# Substitutions in a minibinder against a CoA-binding protein

The target is a CoA-binding protein from Actinomycetes.

Target sequence: MKTWAILGLSNNPDRAAFSVAALLKQKGHTIIPVHPKAETVHGEKGYASLEEIPQKVDVVDFFINSELVSRNVDRAIAIGAKAIWLQLGVIDQQGVDRAEAAGLVAIMDRCPAIEYNKG

Starting binder sequence: LRVRLEGAEDPEEIHRFFERPEVKAALREISRDERHFEKIKDVVEDAYFYPDDGTERLMARLGVSRREVERAVRLVEALWRRRR

Co-folded model of the target and the binder:
């Protein structure tokens, strides 16, 4: 069981973040929606940025335009996350390299839903 | 459908941009009414955040046409370039 801050999670059911977050919660993880609108999603209080989260974060999960990743990788490192997970189609090799150099686990271009279903 | 906002670094920056009075006013001028304006704005912002095929499903669900969104995208991209 881990705490996941999910960048790009809103109440838009047409986006993968919505269903992936539901799966993570079903599997017993804590999810924290992070989106500028700061909406409650799946019954969980949302925040506008990673820096506003008042609790420890294990994984920062990226469902955002690849152009927006770099700054938020630095924020993930700064808040003490243990891992970053860049979802399918979210690519920032330099951001991954910085995270790994700082001691984080970095996963890129993969989906947790796919990994859970492999078993 | 691609929305290009060169130099963007942060989701909050983008959201604040879409909330600027001049951006909203420009989008209102090309919209049929207030409800339609809000849908177009939401689609363009969302398309930037999530550049995948879900944008077409969102447009269909909200009842906005691709042509309307493409016009709005060009307007928003021009306003972004002048934001400084």
């Amino acid at each position: 069981m881990k705490t996941w801050a999910i960048l790009g999670l809103s109440n838009n059911p047409d986006r993968a973040a919505f269903s992936v977050a539901a799966l993570l919660k079903q599997k017993g993880h804590t999810i924290i929606p992070v989106h500028p609108k700061a909406e409650t999603v799946h019954g969980e209080k949302g925040y506008a940025s990673l820096e506003e989260i008042p609790q420890k974060v294990d994984v920062v999960d990226f469902f955002i335009n690849s152009e927006l990743v770099s700054r938020n990788v630095d924020r993930a490192i700064a808040i003490g996350a243990k891992a970053i997970w860049l979802q399918l189609g979210v690519i920032d090799q330099q951001g991954v390299d910085r995270a790994e150099a700082a001691g984080l686990v970095a996963i890129m271009d993969r989906c947790p839903a796919i990994e859970y279903n492999k078993g | 459908l691609r929305v290009r906002l060169e130099g963007a670094e942060d989701p909050e920056e983008i959201h604040r941009f879409f909330e600027r009075p001049e951006v909203k006013a420009a989008l209102r001028e090309i919209s049929r009414d207030e409800r339609h304006f809000e849908k177009i704005k939401d689609v363009v912002e969302d398309a930037y955040f999530y550049p995948d095929d879900g944008t077409e499903r969102l447009m269909a669900r909200l009842g906005v046409s691709r042509r309307e969104v493409e016009r709005a995208v060009r307007l928003v991209e021009a306003l972004w370039r002048r934001r400084r």

None of these binders has been made or assayed, so every structure and outcome here is a prediction.

## Around the target's Leu68 and Pro36

Q: The starting design is our first parent, the design a trial is built on and compared with. Its Ala8 sits in a loop and just grazes the target's Glu67 and Leu68. What does A8V do?

A: Computed binding goes down. Val8 now rests against Leu68, but the binder's Glu12 leaves the target's Pro36 and Ala48 and pairs with its Arg75. The branched side chain may gain its contact by displacing the neighbouring helix.

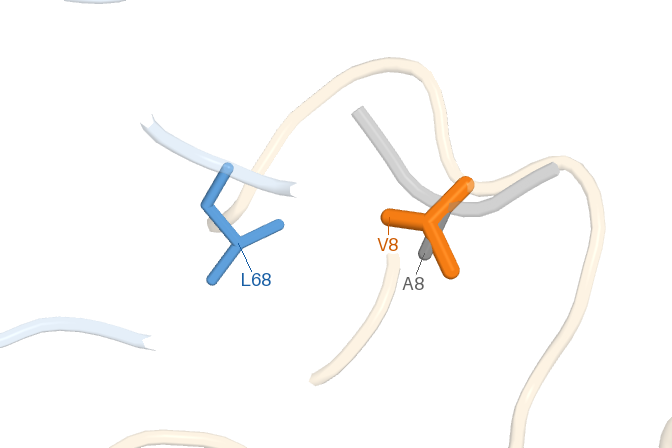
A8V beside the target's Leu68, with the old side chain in gray, the new one in orange and the target in blue. Here and below, any dashes link polar atoms that lie close in one sampled model; the text goes by what most predictions agree on, which may be fewer bonds.

Q: What if the same alanine takes on a negative charge, with A8E?

A: Again computed binding goes down. Glu8 hardly reaches the target's Leu68. Although salt bridges form elsewhere, the binder's Pro11 and Glu12 both come away from the target's Pro36, which again suggests a disturbance at the start of helix 1.

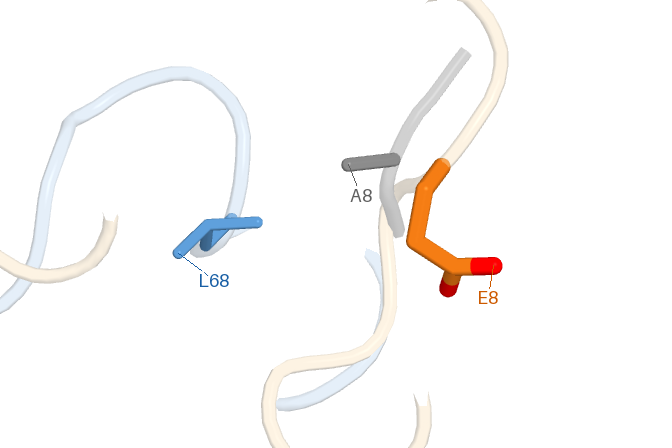
A8E beside the target's Leu68.

Q: The binder's His15, in helix 1, lies against the target's Pro36 and Lys37. How does a different ring fare, with H15Y?

A: Computed binding goes down sharply. Tyr15 touches the same two residues, while the binder's Glu12 loses the target's Pro36 and Ala48. These contacts don't explain so large a drop, though the hydroxyl at the ring's tip may be hard to accommodate.

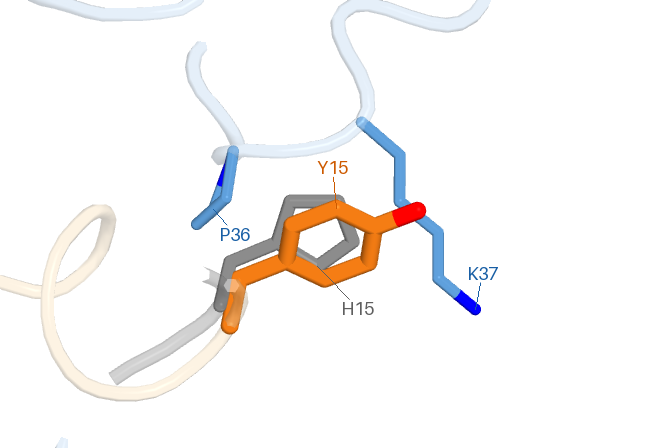
H15Y with the target's Pro36 and Lys37.

Q: In helix 3, the binder's Tyr48 leans on the target's Asn65 and Leu68, hydrogen-bonds to Glu67 and makes a backbone hydrogen bond to Asn65. What follows from Y48M?

A: Computed binding stays about level, and the parent is kept. Met48 retains only the backbone bond, while the binder's Pro11 and Ile14 pick up the target's Ile64 and Leu68, respectively. This new packing may offset the loss of the ring.

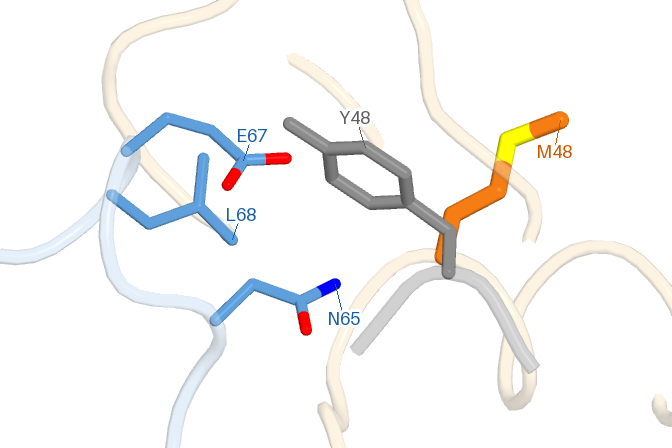
Y48M with the target's Asn65, Glu67 and Leu68.

## The charges at the target's Arg71 and Asp14

Q: The binder's loop residue Glu9 forms a salt bridge with the target's Arg71. What happens with E9S?

A: There is little change in computed binding, so Glu9 stays. Ser9 merely brushes the target's Glu67, Leu68 and Arg71. The bridge seems to contribute little, as is common when water competes for both charges.

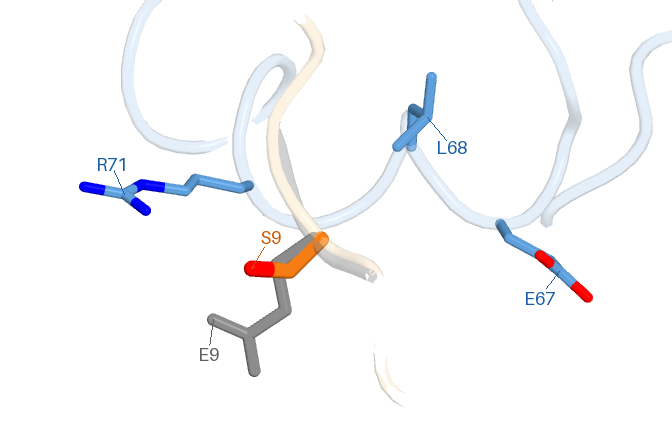
E9S with the target's Glu67, Leu68 and Arg71.

Q: In helix 4, the binder's Arg61 hydrogen-bonds to the target's Asn12, lies against Pro13 and forms a salt bridge with Asp14. What does R61L do?

A: Computed binding goes down. Leu61 finds no lasting partner, although the binder's Phe49 gains packing elsewhere. A short hydrocarbon side chain offers neither charge nor hydrogen bonds, which probably makes it a poor match for this polar loop.

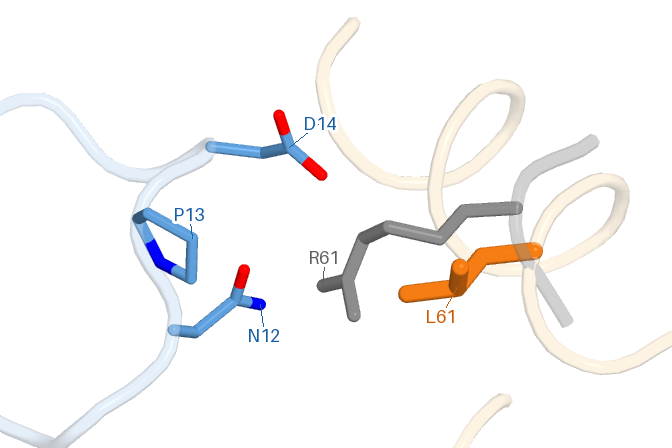
R61L with the target's Asn12, Pro13 and Asp14.

## The binder's helix 1 and its surroundings

Q: The binder's Ala8 only skims the target's Glu67 and Leu68. In helix 3, its Asp42 and Ala47 scarcely reach the target's Lys37 and Arg15, respectively. What comes of A8G+D42N+A47N?

A: Together they send computed binding down. All three positions remain marginal contacts, and the binder's Tyr48 stops packing against the target's Asn65 while its neighbours gain contacts. Glycine may loosen the loop, but no single substitution can be blamed.

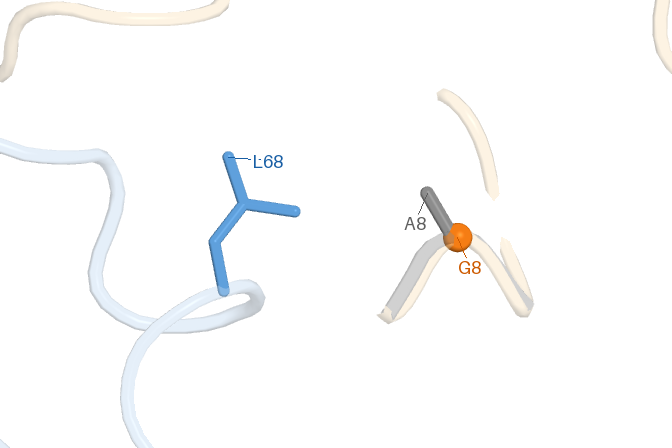
A8G beside the target's Leu68.

Q: The binder's Pro11, in helix 1, nestles against the target's Pro36 and Leu68. Its Phe49, in helix 3, also touches Leu68 and bonds backbone to backbone with the target's Asn65. Its Arg57, in helix 4, lies against the target's Asp14. How does P11D+F49Y+R57I fare?

A: Computed binding goes down. Asp11 trades its packing for a hydrogen bond to the target's Asn72 and a salt bridge with Arg75. Tyr49 keeps the old contacts and adds Pro36, and Ile57 still touches Asp14. The binder's Glu12 and His15 also lose packing, so a shifted helix 1 is one possible cause.

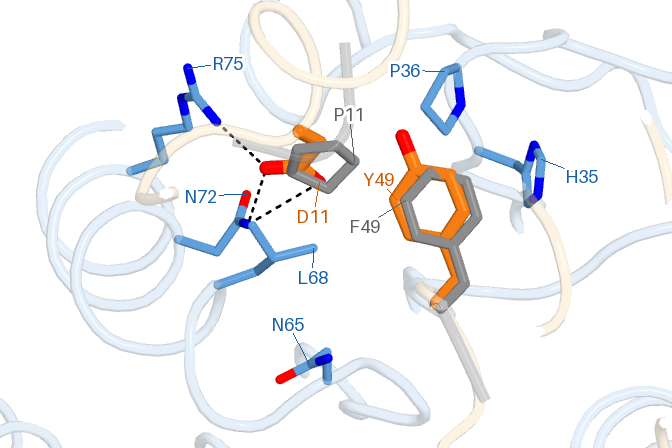
F49Y and P11D with the target's His35, Pro36, Asn65, Leu68, Asn72 and Arg75.

Q: Return to the binder's His15, on the target's Pro36 and Lys37. What if H15N puts a small amide there?

A: Computed binding goes down steeply. The binder can no longer be placed reliably, so there are no new contacts to read. Asparagine may lack the broad, flat surface that a ring presents to proline.

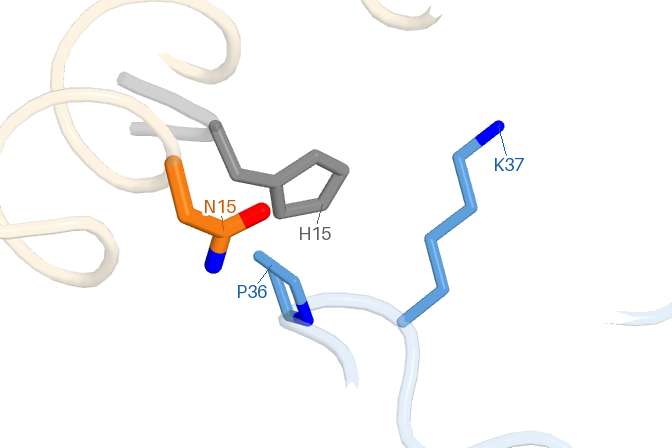
H15N with the target's Pro36 and Lys37.

## Along the target's helix, from Glu67 to Arg75

Q: The binder's loop residue Asp10 rests on the target's Arg71 and forms a salt bridge with Arg75. What is the effect of D10W?

A: It takes computed binding down. Trp10 lies against both arginines but cannot pair with their charge, and the binder's Glu12 and Tyr48 lose packing. A small acid seems to suit this basic patch better than a bulky ring.

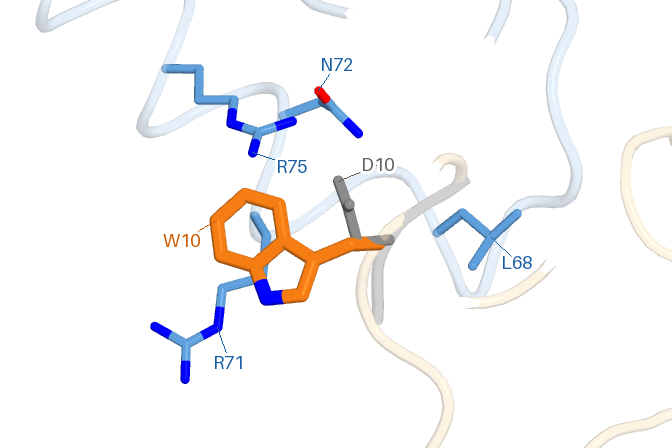
D10W with the target's Leu68, Arg71, Asn72 and Arg75.

Q: Next door, the binder's Glu9 pairs with the target's Arg71. What about E9L?

A: Computed binding holds roughly steady, and the starting design remains the parent. Leu9 lies along Arg71, and the binder's Asp10 takes over the salt bridge. With the serine result, this suggests a tolerant position.

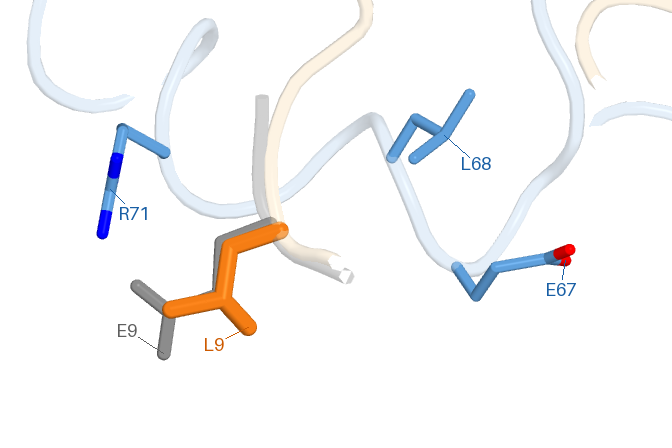
E9L with the target's Glu67, Leu68 and Arg71.

## Around the target's His35 and Asn65

Q: The binder's Phe49 touches the target's Leu68 and shares a backbone hydrogen bond with Asn65. What does F49L do?

A: Computed binding goes up, and this design becomes the parent. Leu49 keeps the backbone bond and settles against the target's His35. The binder's Tyr48 loses its side-chain contacts, but its Pro11, Ile14 and Tyr50 gain contacts with the target's Ile64, Leu68 and Asn65, respectively. A smaller hydrophobic side chain may let helices 1 and 3 sit more snugly.

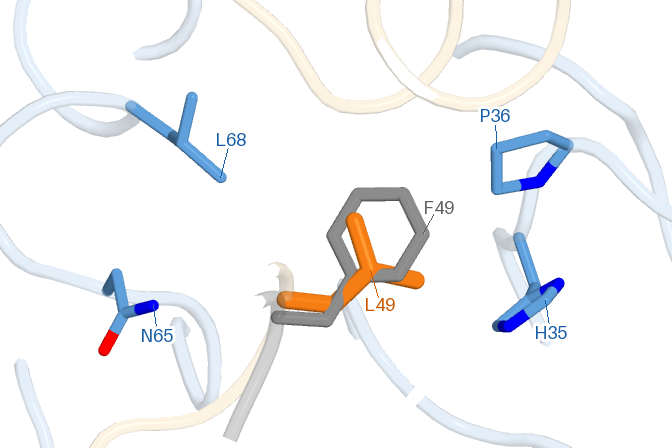
F49L with the target's His35, Pro36, Asn65 and Leu68.

Q: The binder's Pro11 now touches the target's Pro36, Ile64 and Leu68. In helix 3, its Asp46 bonds to the target's Asn12 and Arg15, and its Ala47 grazes Arg15 and Asn65. Where does P11G+D46E+A47E lead?

A: Computed binding goes down. Gly11 makes almost no contact, Glu46 switches to the target's His35, and Glu47 pairs with Arg15. The binder's Tyr50 also loses its hydrogen bond to the target's Gly8. Either the missing proline or the rearranged polar contacts could be responsible.

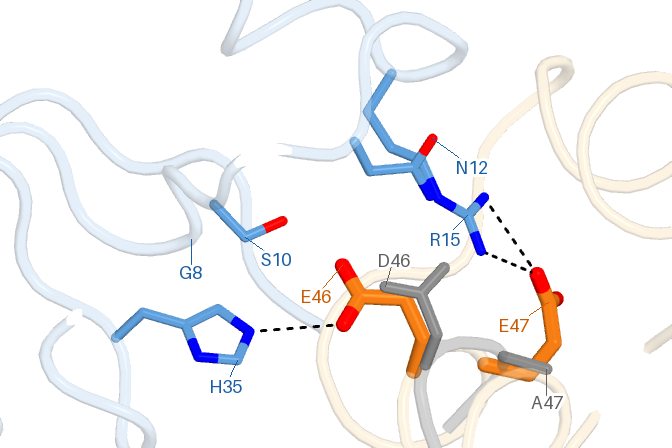
D46E and A47E with the target's Gly8, Ser10, Asn12, Arg15 and His35.

Q: The binder's His15 lies on the target's Pro36 and Lys37, and its loop residue Pro51 on Asn65. Its Arg57 holds the target's Asp14 by packing, a salt bridge and a hydrogen bond to the backbone. What happens with H15F+P51G+R57E?

A: Computed binding goes up, and all three join F49L in the parent. Phe15 spans the target's His35, Pro36 and Lys37, Gly51 scarcely meets Asn65, and Glu57 stays against Asp14 despite their like charges. The binder's Glu45 gains a salt bridge with Lys37, and its Leu49 reaches the target's Ile64. A ring without tyrosine's hydroxyl may suit this patch, but the trial cannot assign credit to any one substitution.

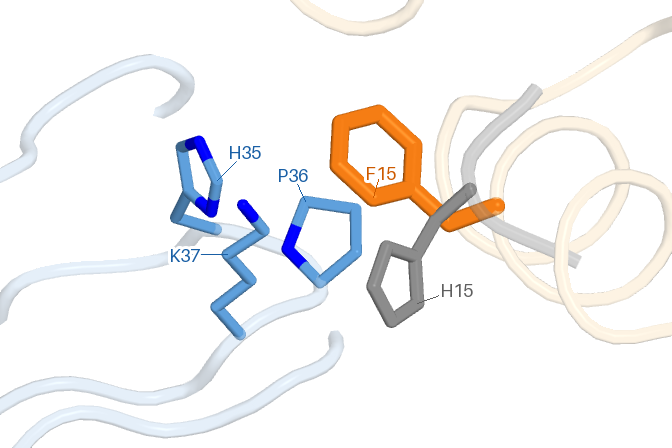
H15F with the target's His35, Pro36 and Lys37.

Q: In this parent, the binder's Pro11 sits against the target's Pro36 and Leu68. How does P11L fare?

A: Computed binding goes down a long way. Leu11 keeps Leu68 but loses Pro36, and the binder's Ile14 comes off Leu68. Hydrophobicity alone appears insufficient, and proline's compact, rigid ring probably helps position the start of helix 1.

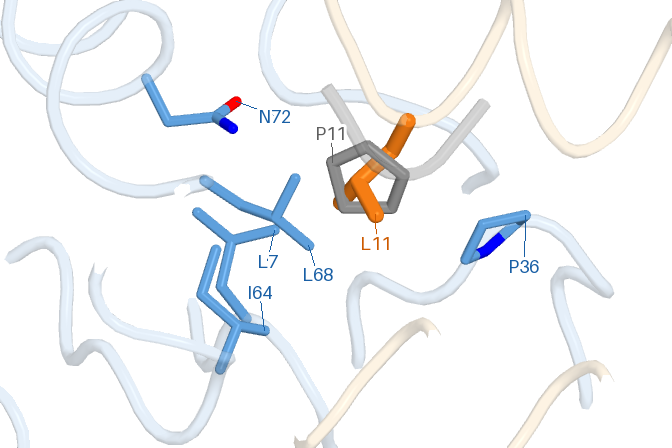
P11L with the target's Leu7, Pro36, Ile64, Leu68 and Asn72.

## The target's loop from Gly8 to Arg15, and its neighbours

Q: The binder's Arg61 hydrogen-bonds to the target's Asn12 and pairs with Asp14. What does R61K do?

A: Computed binding goes down sharply. Lys61 keeps the salt bridge but loses Asn12, and the binder's Tyr50 and Thr55 lose the target's Phe63 and Arg15, respectively. As the leucine trial also suggests, arginine's ability to bond several partners at once may matter here.

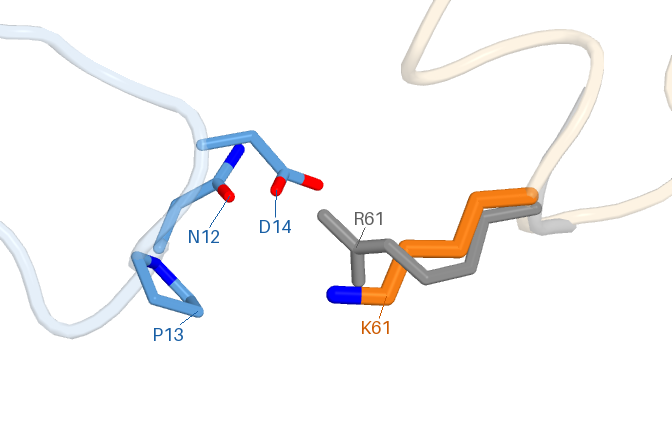
R61K with the target's Asn12, Pro13 and Asp14.

Q: The binder's Phe15 covers the target's His35, Pro36 and Lys37. Its Asp46 pairs with the target's Arg15, and its Tyr48 backbone bonds to Asn65. What comes of F15Q+D46E+Y48S?

A: Computed binding goes down heavily, and no trustworthy model of the complex emerges. The resemblance to H15N points toward the loss of the ring, though the other two substitutions may contribute.

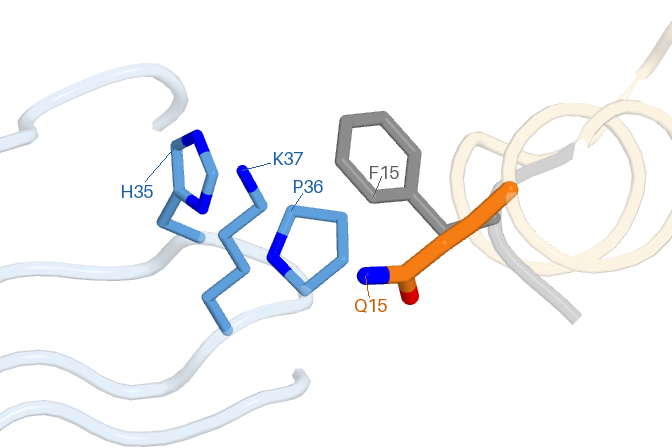
F15Q with the target's His35, Pro36 and Lys37.

Q: The binder's Glu9 and Asp42 pair with the target's Arg71 and Lys37, respectively. Its Tyr50, in helix 3, fits against the target's Gly8, Arg15 and Phe63 and hydrogen-bonds to the Gly8 backbone. What about E9R+D42R+Y50E?

A: Computed binding goes down. Arg9 faces the like charge of Arg71, and Arg42 turns to the target's Asn11 and Asn12. Glu50 pairs with Arg15 and hydrogen-bonds to the target's Ser10, Asn12 and His35, but loses Gly8 and Phe63. Those polar bonds may not repay the cost of stripping water from a charge, though the three effects cannot be separated.

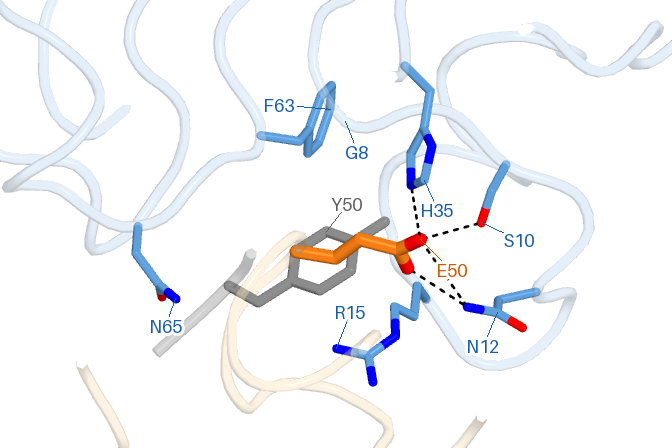
Y50E with the target's Gly8, Ser10, Asn12, Arg15, His35, Phe63 and Asn65.

## The whole interface

The best design carries H15F+F49L+P51G+R57E, and its computed binding is far above that of the start.

Final binder sequence: LRVRLEGAEDPEEIFRFFERPEVKAALREISRDERHFEKIKDVVEDAYLYGDDGTEELMARLGVSRREVERAVRLVEALWRRRR

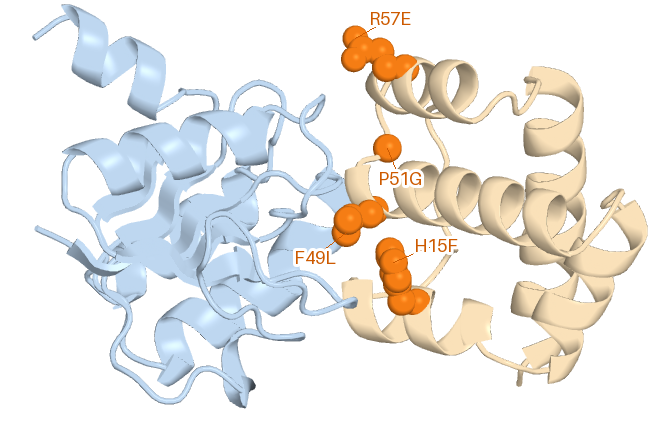
The final complex, with the target in pale blue, the binder in pale orange and the side chains that differ from the start as orange spheres.

The predictions favor closely fitted nonpolar side chains against the target's His35, Pro36, Ile64 and Leu68. On the binder, that means proline at 11, leucine at 49 and a ring at 15, where phenylalanine is part of the best combination. Only F49L is shown to raise computed binding by itself.

Around this patch they favor keeping the binder's Asp10 by the target's Arg71 and Arg75, and its Arg61 by the target's Asn12 and Asp14. The best model also surrounds the target's Arg15 with the binder's Asp46, Tyr50, Asp52 and Thr55, none of them varied alone, and holds the target's Asn65 through the backbone of binder positions 48 and 49.

Binder position 9 tolerates serine or leucine, and 48 tolerates methionine. The predictions argue against replacing Ala8 or Pro11, putting tryptophan at 10, placing tyrosine or an amide at 15, and exchanging Arg61, even for lysine.